User: The target is a PqqD family protein from Alphaproteobacteria.

Target sequence: MLDLSTVVKKSAAQVSCVLNEEVAVLNVERALYFGLQGVGAFVWDRLEEPSTVAALCDAVLEEFDVPPEVCRRDVMAFLDSLSEAGLVDFVSA

Starting nanobody, numbered sequentially along the chain: QVQLVESGGGLVQTGGSLRLSCAASGRTSSINIIGWFRQAPGKEREFVSSIEQAFGATFYANSVKGRFTISRDNAKNTVYLQMNSLKAEDTAVYYCAALLSRGVDPFEPENYDYWGQGTQVTVSS

A model of the two together, with the target as the first chain:
């Protein structure tokens, strides 16, 4: 399960590209399509290298004006959604 | 508690468009994902599209990608499904559903906590 020390990495089963200022992601194994924009696209870009949940939250806090509690809740909820869609993998720290 | 009300269904010809609405009320701040499912006669409910509430990321089944667009209006607590280039196989009852829990498969209808009553979409040739 997800906590601040969890390392998140993009799945080998995804491909992505920038399309009209949004990120389009395809999970090739599940044939699911995913659209990202705003903060979600920012987080996705930061996953070009594996990152901890804590590091992703810190990056969002530096770029966006949000309370830390809201940031952690929303980043974790978003990452859970990506994991269930097969777009990221969680690696134990 | 969460209540969901769908609207916007109807009869349309192949190639036509419809826009479905899902108005949410009650404890809407507890919703993690709003999803659209559909069920044709004699078939199981199947995932169509969803939008997660944290960052507004959108998901689509392969069968609707490029034709359907999900969006939300947080001020109205309403999620929309814009359905373009409709085909006969899109004929179904469309359901809006709310998933409150994280870490469960959001493409499985059994995991959703609240459901609307459904709206009929019929595509004729």
């Amino acid at each position: 399960m997800l906590d601040l020390s969890t390392v998140v990495k993009k799945s080998a089963a995804q491909v992505s590209c920038v399309l009209n200022e949004e990120v389009a992601v395809l999970n090739v194994e599940r044939a699911l399509y995913f659209g990202l924009q705003g903060v979600g696209a920012f987080v996705w870009d930061r996953l070009e290298e594996p990152s901890t949940v804590a590091a992703l939250c810190d990056a969002v806090l530096e770029e966006f004006d949000v309370p830390p509690e809201v940031c952690r809740r929303d980043v974790m909820a978003f990452l859970d959604s990506l994991s269930e869609a097969g777009l990221v993998d969680f690696v134990s720290a | 508690q969460v209540q969901l009300v769908e609207s916007g269904g109807g009869l349309v010809q192949t190639g036509g468009s419809l826009r479905l609405s899902c108005a949410a009320s009650g404890r809407t701040s507890s919703i993690n994902i709003i999803g659209w499912f559909r069920q044709a006669p004699g078939k199981e409910r199947e995932f169509v599209s969803s939008i997660e509430q944290a960052f507004g990321a959108t998901f689509y089944a392969n069968s609707v990608k490029g034709r359907f667009t999900i969006s939300r209006d947080n001020a109205k607590n309403t999620v929309y499904l814009q359905m373009n280039s409709l085909k006969a196989e899109d004929t179904a009852v469309y359901y809006c559903a709310a998933l409150l829990s994280r870490g469960v498969d959001p493409f499985e209808p059994e995991n959703y906590d609240y459901w609307g009553q459904g709206t009929q979409v019929t595509v004729s040739s």

Reply: All structures and binding effects here are model predictions, so experiments might show something different.

User: Should F59P in the binder be avoided?

Reply: Yes, predicted binding drops sharply. In CDR2, Phe59 rests against the target's Phe34 and Ala85, and the mutant has no reliable pose. Proline removes the aromatic ring and may distort a strand whose neighboring residues hydrogen-bond to the target's backbone.

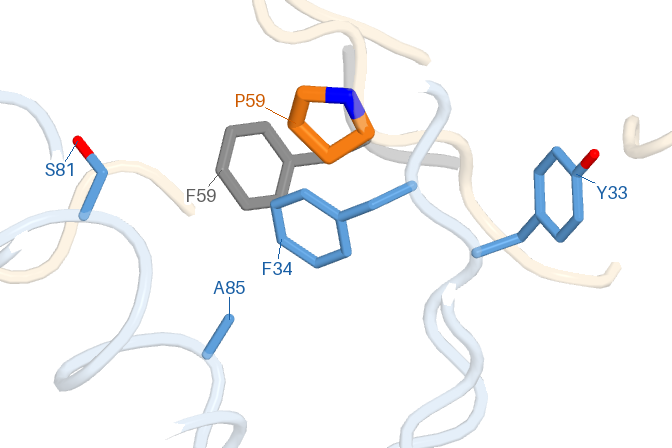
F59P, with the old side chain in gray, the new one in orange, and target residues Tyr33, Phe34, Ser81 and Ala85 in blue. Throughout, dashed lines are the polar contacts of just the one model drawn; the text follows the consensus of the predictions, so the two can differ.

User: Is binding enhanced by T58I?

Reply: No, it is predicted to be greatly diminished. This CDR2 position keeps its backbone hydrogen bond to the target's Gly35, while the binder's Glu52 loses contact with Ser81. The site may prefer a polar side chain, but these contacts hardly explain so large a drop.

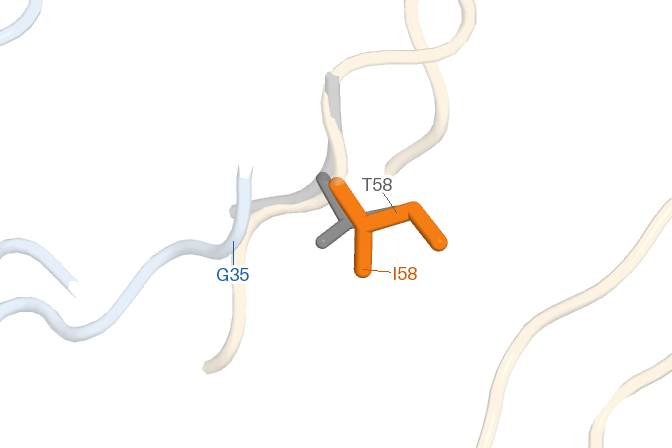
T58I beside the target's Gly35.

User: What is your verdict on E52L: a help, a hindrance, or neither?

Reply: Neither, according to the prediction. Glu52 in CDR2 touches the target's Ser81, and leucine reaches Phe78 as well, with small contact shifts elsewhere. The negative charge appears dispensable, but the template, meaning the best design so far, stays unchanged.

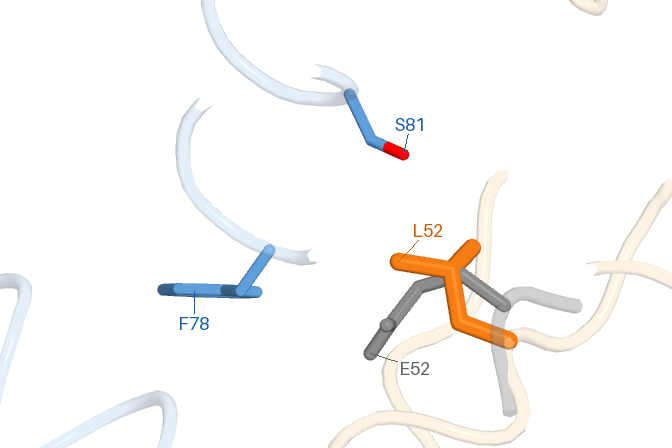
E52L with the target's Phe78 and Ser81.

User: Is the T58Q mutant predicted to improve on the template?

Reply: Yes, it is an improvement and becomes the template. Glutamine keeps threonine's backbone bond to the target's Gly35, lies against that residue and adds a hydrogen bond to Gln37. Its long, polar side chain probably supplies an interaction that isoleucine cannot.

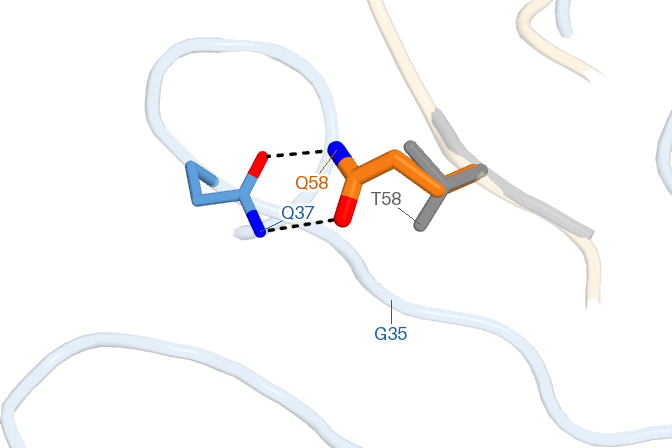
T58Q with the target's Gly35 and Gln37.

User: Should E52Q together with F55L be avoided?

Reply: Yes, predicted binding falls steeply, and no dependable pose emerges. In the template, Glu52 touches the target's Ser81, while Phe55, also in CDR2, nestles among Val39, Gly40, Asp74, Val75 and Phe78. Leucine may underfill this largely hydrophobic pocket, though the two mutations' effects cannot be separated.

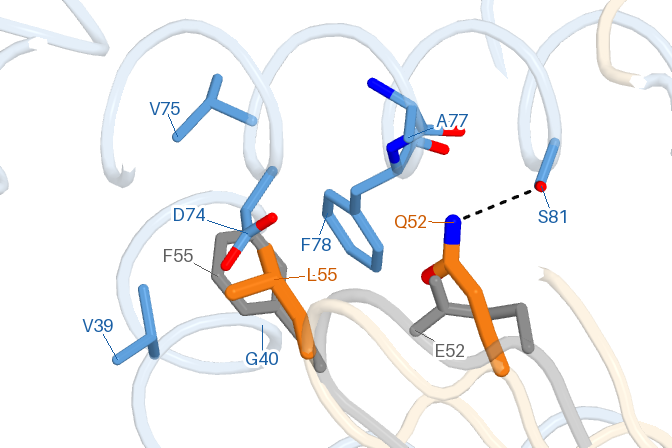
E52Q and F55L with target residues including Val39, Gly40, Val75, Phe78 and Ser81.

User: Does R102S enhance binding?

Reply: No, predicted binding is diminished. Arg102 in CDR3 lies along the target's Met76, Ala77 and Asp80, forming a salt bridge with the last. Serine only grazes Asp80, so both length and positive charge seem useful against this helix.

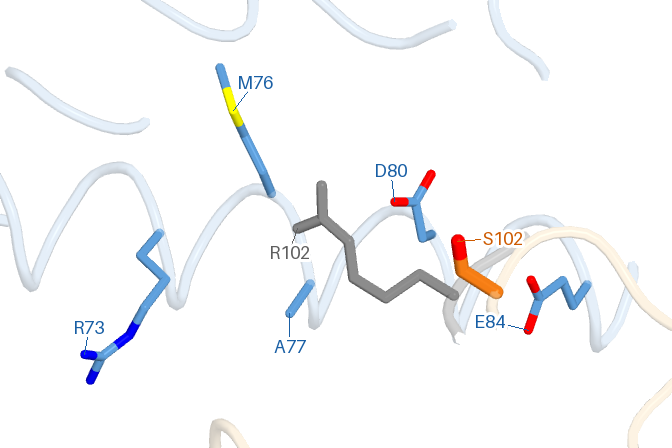
R102S with target residues including Met76, Ala77 and Asp80.

User: Is A57W a help, a hindrance, or neither?

Reply: A major hindrance in the prediction. Ala57 in CDR2 sits against the target's Phe78, and with tryptophan the complex cannot be placed with confidence. The likely reason is too little room for a large ring.

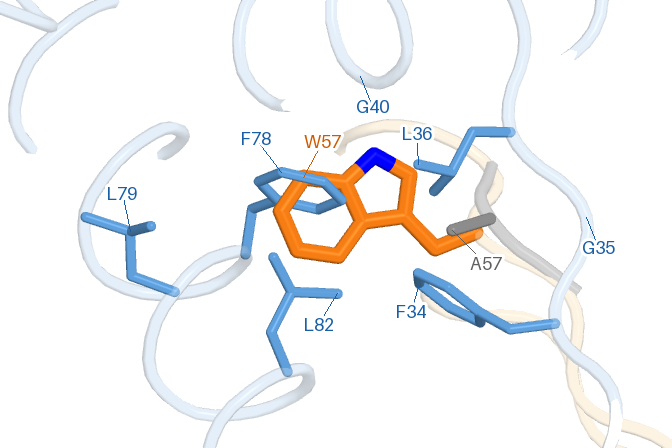
A57W laid onto the earlier design's pose, with target residues including Phe34, Leu36, Phe78 and Leu82.

User: Would F55W with Q58W improve on the template?

Reply: No, it is a large predicted step backward, with no trustworthy pose. Tryptophan may overfill Phe55's pocket by the target's Val39 and Phe78, and replacing Gln58 removes the amide that bonds to Gln37. Either or both could be responsible.

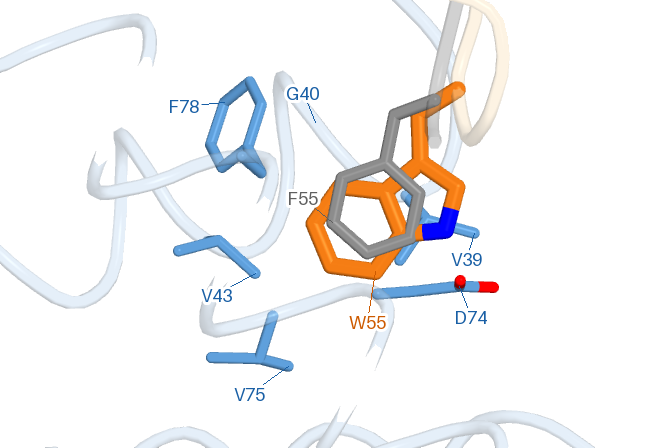
F55W with the target's Val39, Gly40, Val43, Asp74, Val75 and Phe78.

User: Should I avoid combining N32S and D105G?

Reply: Yes, predicted binding drops. Asn32 in CDR1 only brushes the target's Ala77 and Ser81, and serine makes no lasting contact. Asp105 in CDR3 has a salt bridge to Arg30 and a backbone hydrogen bond to Glu84; glycine loses both, and the binder's Arg102 stops packing against Asp80. That suggests a disturbed CDR3, although neither mutation is tested alone.

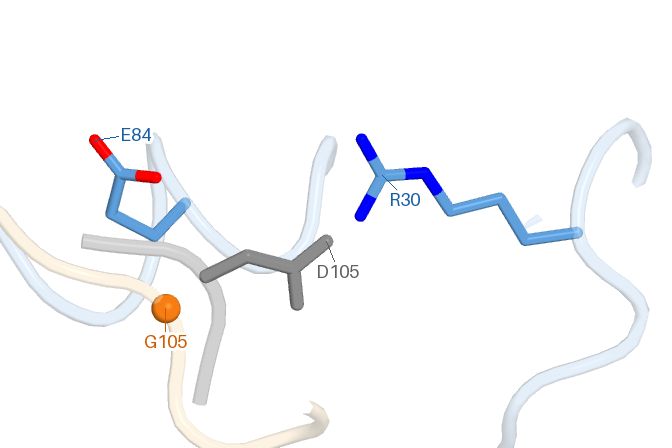
D105G with the target's Arg30 and Glu84.

User: Is binding enhanced by A54V plus V104Y?

Reply: No, it is predicted to be much weaker, and the pose becomes uncertain. Ala54 in CDR2 lies against the target's Asp74, while Val104 in CDR3 scarcely reaches Glu84. Both side chains grow, so crowding is plausible, but its location is unresolved.

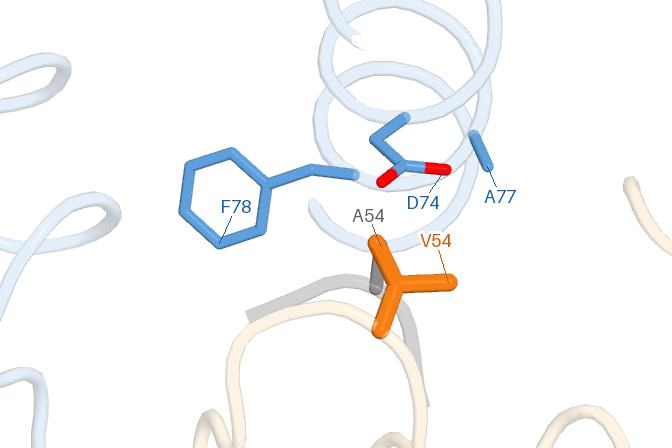
A54V with the target's Asp74, Ala77 and Phe78.

User: What is your verdict on F59Y with F107W?

Reply: A severe hindrance as modelled, leaving no convincing pose. Phe59 meets the target's Phe34, Ser81 and Ala85, and Phe107 in CDR3 meets Arg30, Leu32 and Ala85. This shared surface may not accommodate an added hydroxyl, a larger ring, or the two together.

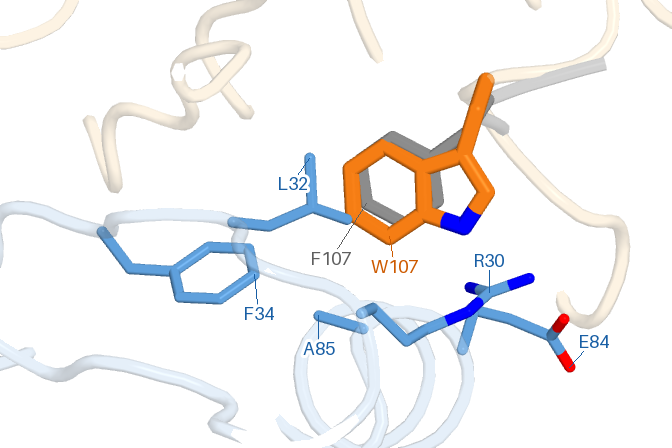
F107W with the target's Arg30, Leu32, Phe34, Glu84 and Ala85.

User: Is A57F with V104T predicted to beat the template?

Reply: No, it is a long step backward, without a reliable pose. Val104 has only marginal contact with the target's Glu84, and threonine is similar in size. Crowding where Ala57 meets Phe78 is the likelier cause, as with tryptophan, though this pair cannot establish it.

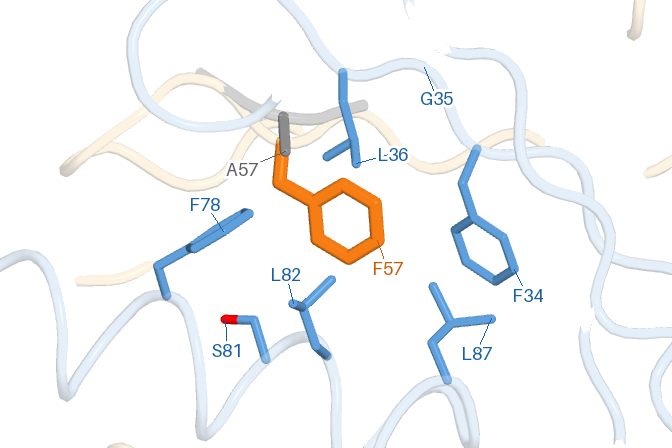
A57F with target residues including Phe34, Leu36, Phe78 and Leu82.

User: Should A57G be avoided?

Reply: No, it boosts predicted binding and joins T58Q in the template. Glycine gives up alanine's contact with the target's Phe78 and only skims Phe34, Gly35 and Leu36, but the binder's Glu52 and Ala54 now both reach Phe78. Removing the methyl group probably lets CDR2 settle closer, consistent with the poor results for large rings here.

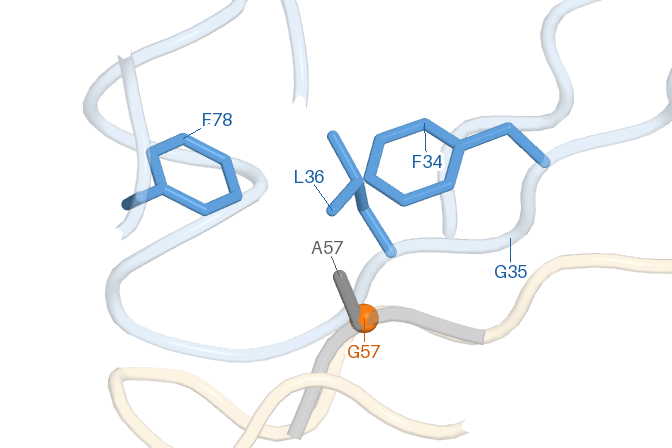
A57G with the target's Phe34, Gly35, Leu36 and Phe78.

User: Does P106Y enhance binding?

Reply: No, predicted binding is essentially unaltered, so the template stays. Pro106 in CDR3 rests on the target's Glu84; tyrosine keeps that contact and adds packing and a hydrogen bond to Ser81's backbone. However, the binder loses Phe47's contact with Leu32, Asn62's backbone bond to Ala31 and Asp105's salt bridge to Arg30. Gains and losses apparently cancel.

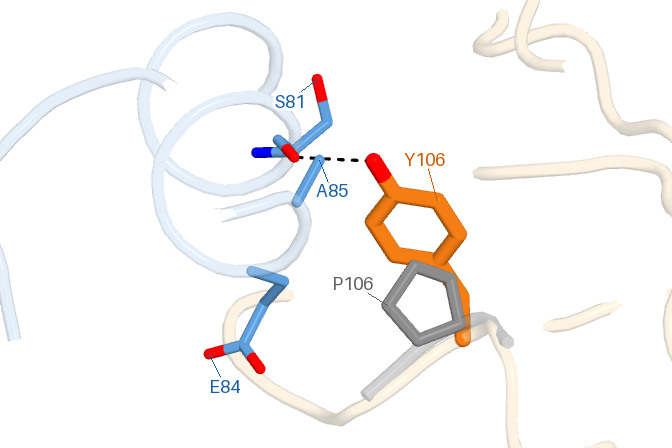
P106Y with the target's Ser81, Glu84 and Ala85.

User: Is G103Y a help, a hindrance, or neither?

Reply: Neither, really, in the prediction, and it is not kept. Gly103 in CDR3 lightly touches the target's Asp80 and Glu84, whereas tyrosine leans on Met1. A contact with a possibly mobile chain end may be worth little.

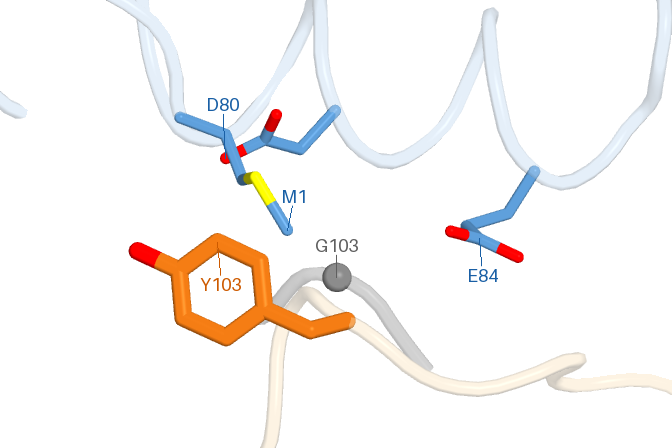
G103Y with the target's Met1, Asp80 and Glu84.

User: Is I33Y with Q53R predicted to improve on the template?

Reply: Yes, it is an improvement, and both mutations are carried forward. In CDR1, Ile33 hardly reaches the target's Ser81. The binder's new Tyr33 packs against that serine and hydrogen-bonds to its backbone, its side chain and Glu84. The binder's Arg102 leaves Met76 and Ala77 and gains a hydrogen bond to Ser81 and a salt bridge to Glu84, while Ala54 picks up Ala77.

Position 53 in CDR2 makes no persistent contact as either glutamine or arginine. The contacts point toward the tyrosine, but no mutant separates the two, and arginine's charge could also contribute.

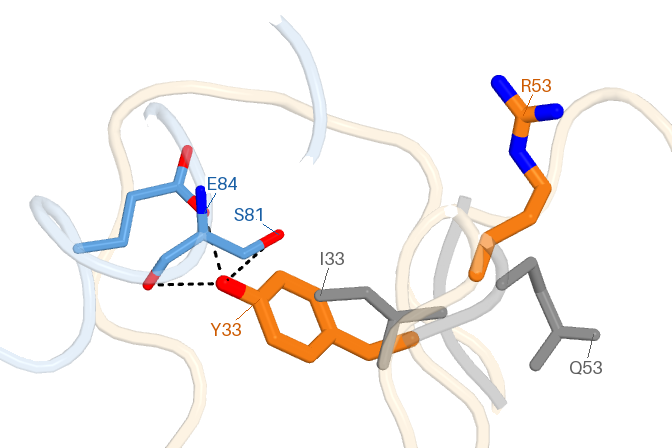
I33Y and Q53R with the target's Ser81 and Glu84.

User: Should D105E be avoided?

Reply: Not necessarily; it is predicted to be neutral, and the template keeps aspartate. Either acid forms the salt bridge to the target's Arg30, so the extra length seems tolerated, although the binder's Asn62 loses its backbone bond to Ala31.

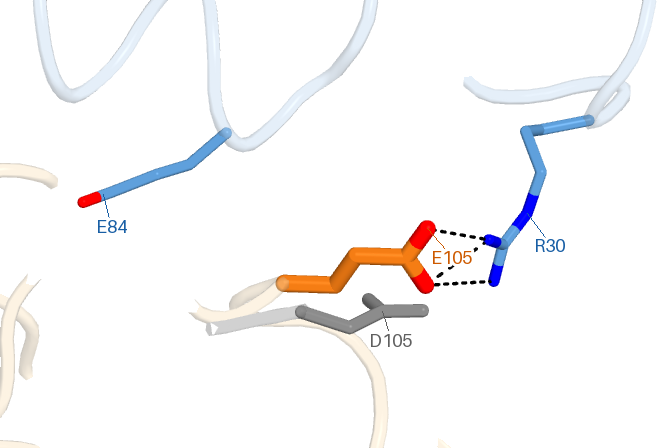
D105E with the target's Arg30 and Glu84.

User: Which design comes out best overall?

Reply: The one carrying I33Y, Q53R, A57G and T58Q. It is predicted to bind far better than the starting nanobody, with a confidently modelled interface.

Its sequence is: QVQLVESGGGLVQTGGSLRLSCAASGRTSSINYIGWFRQAPGKEREFVSSIERAFGGQFYANSVKGRFTISRDNAKNTVYLQMNSLKAEDTAVYYCAALLSRGVDPFEPENYDYWGQGTQVTVSS

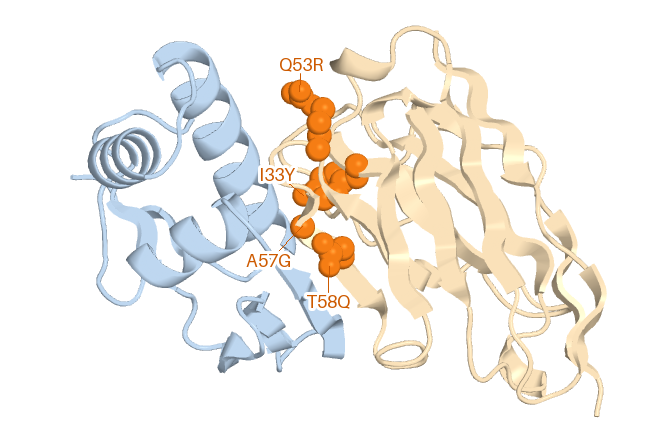
The whole final complex, with the target in pale blue, the binder in pale orange, and side chains that differ from the start as orange spheres.

User: What does this target want from a binder?

Reply: The predictions favor a binder that pairs with the target's strand and fits closely against the neighboring helices. Binder residues Gln58, Tyr60 and Asn62 form backbone hydrogen bonds to the target's Gly35, Tyr33 and Ala31, respectively. Position 58 does best with a long, polar side chain that reaches Gln37, and position 57 with glycine, which appears to make room around Phe78.

The binder's Phe55 fills the pocket lined by Val39, Val75 and Phe78, while Phe59 and Phe107 cover Leu32, Phe34 and Ala85. Keeping these phenylalanines and the small Ala54 is the safer choice, though only Phe59 is changed on its own.

On the polar face of the target's helix, Asp80, Ser81 and Glu84 suit arginine at binder position 102 and, apparently, tyrosine at 33. Either acid at 105 can pair with the target's Arg30.

The predictions argue against proline at 59, isoleucine at 58, bulky rings at 57 and serine at 102. Leucine at 52 and tyrosine at 103 or 106 make new contacts without a predicted gain, so added contact needs to be weighed against its effect on the whole interface.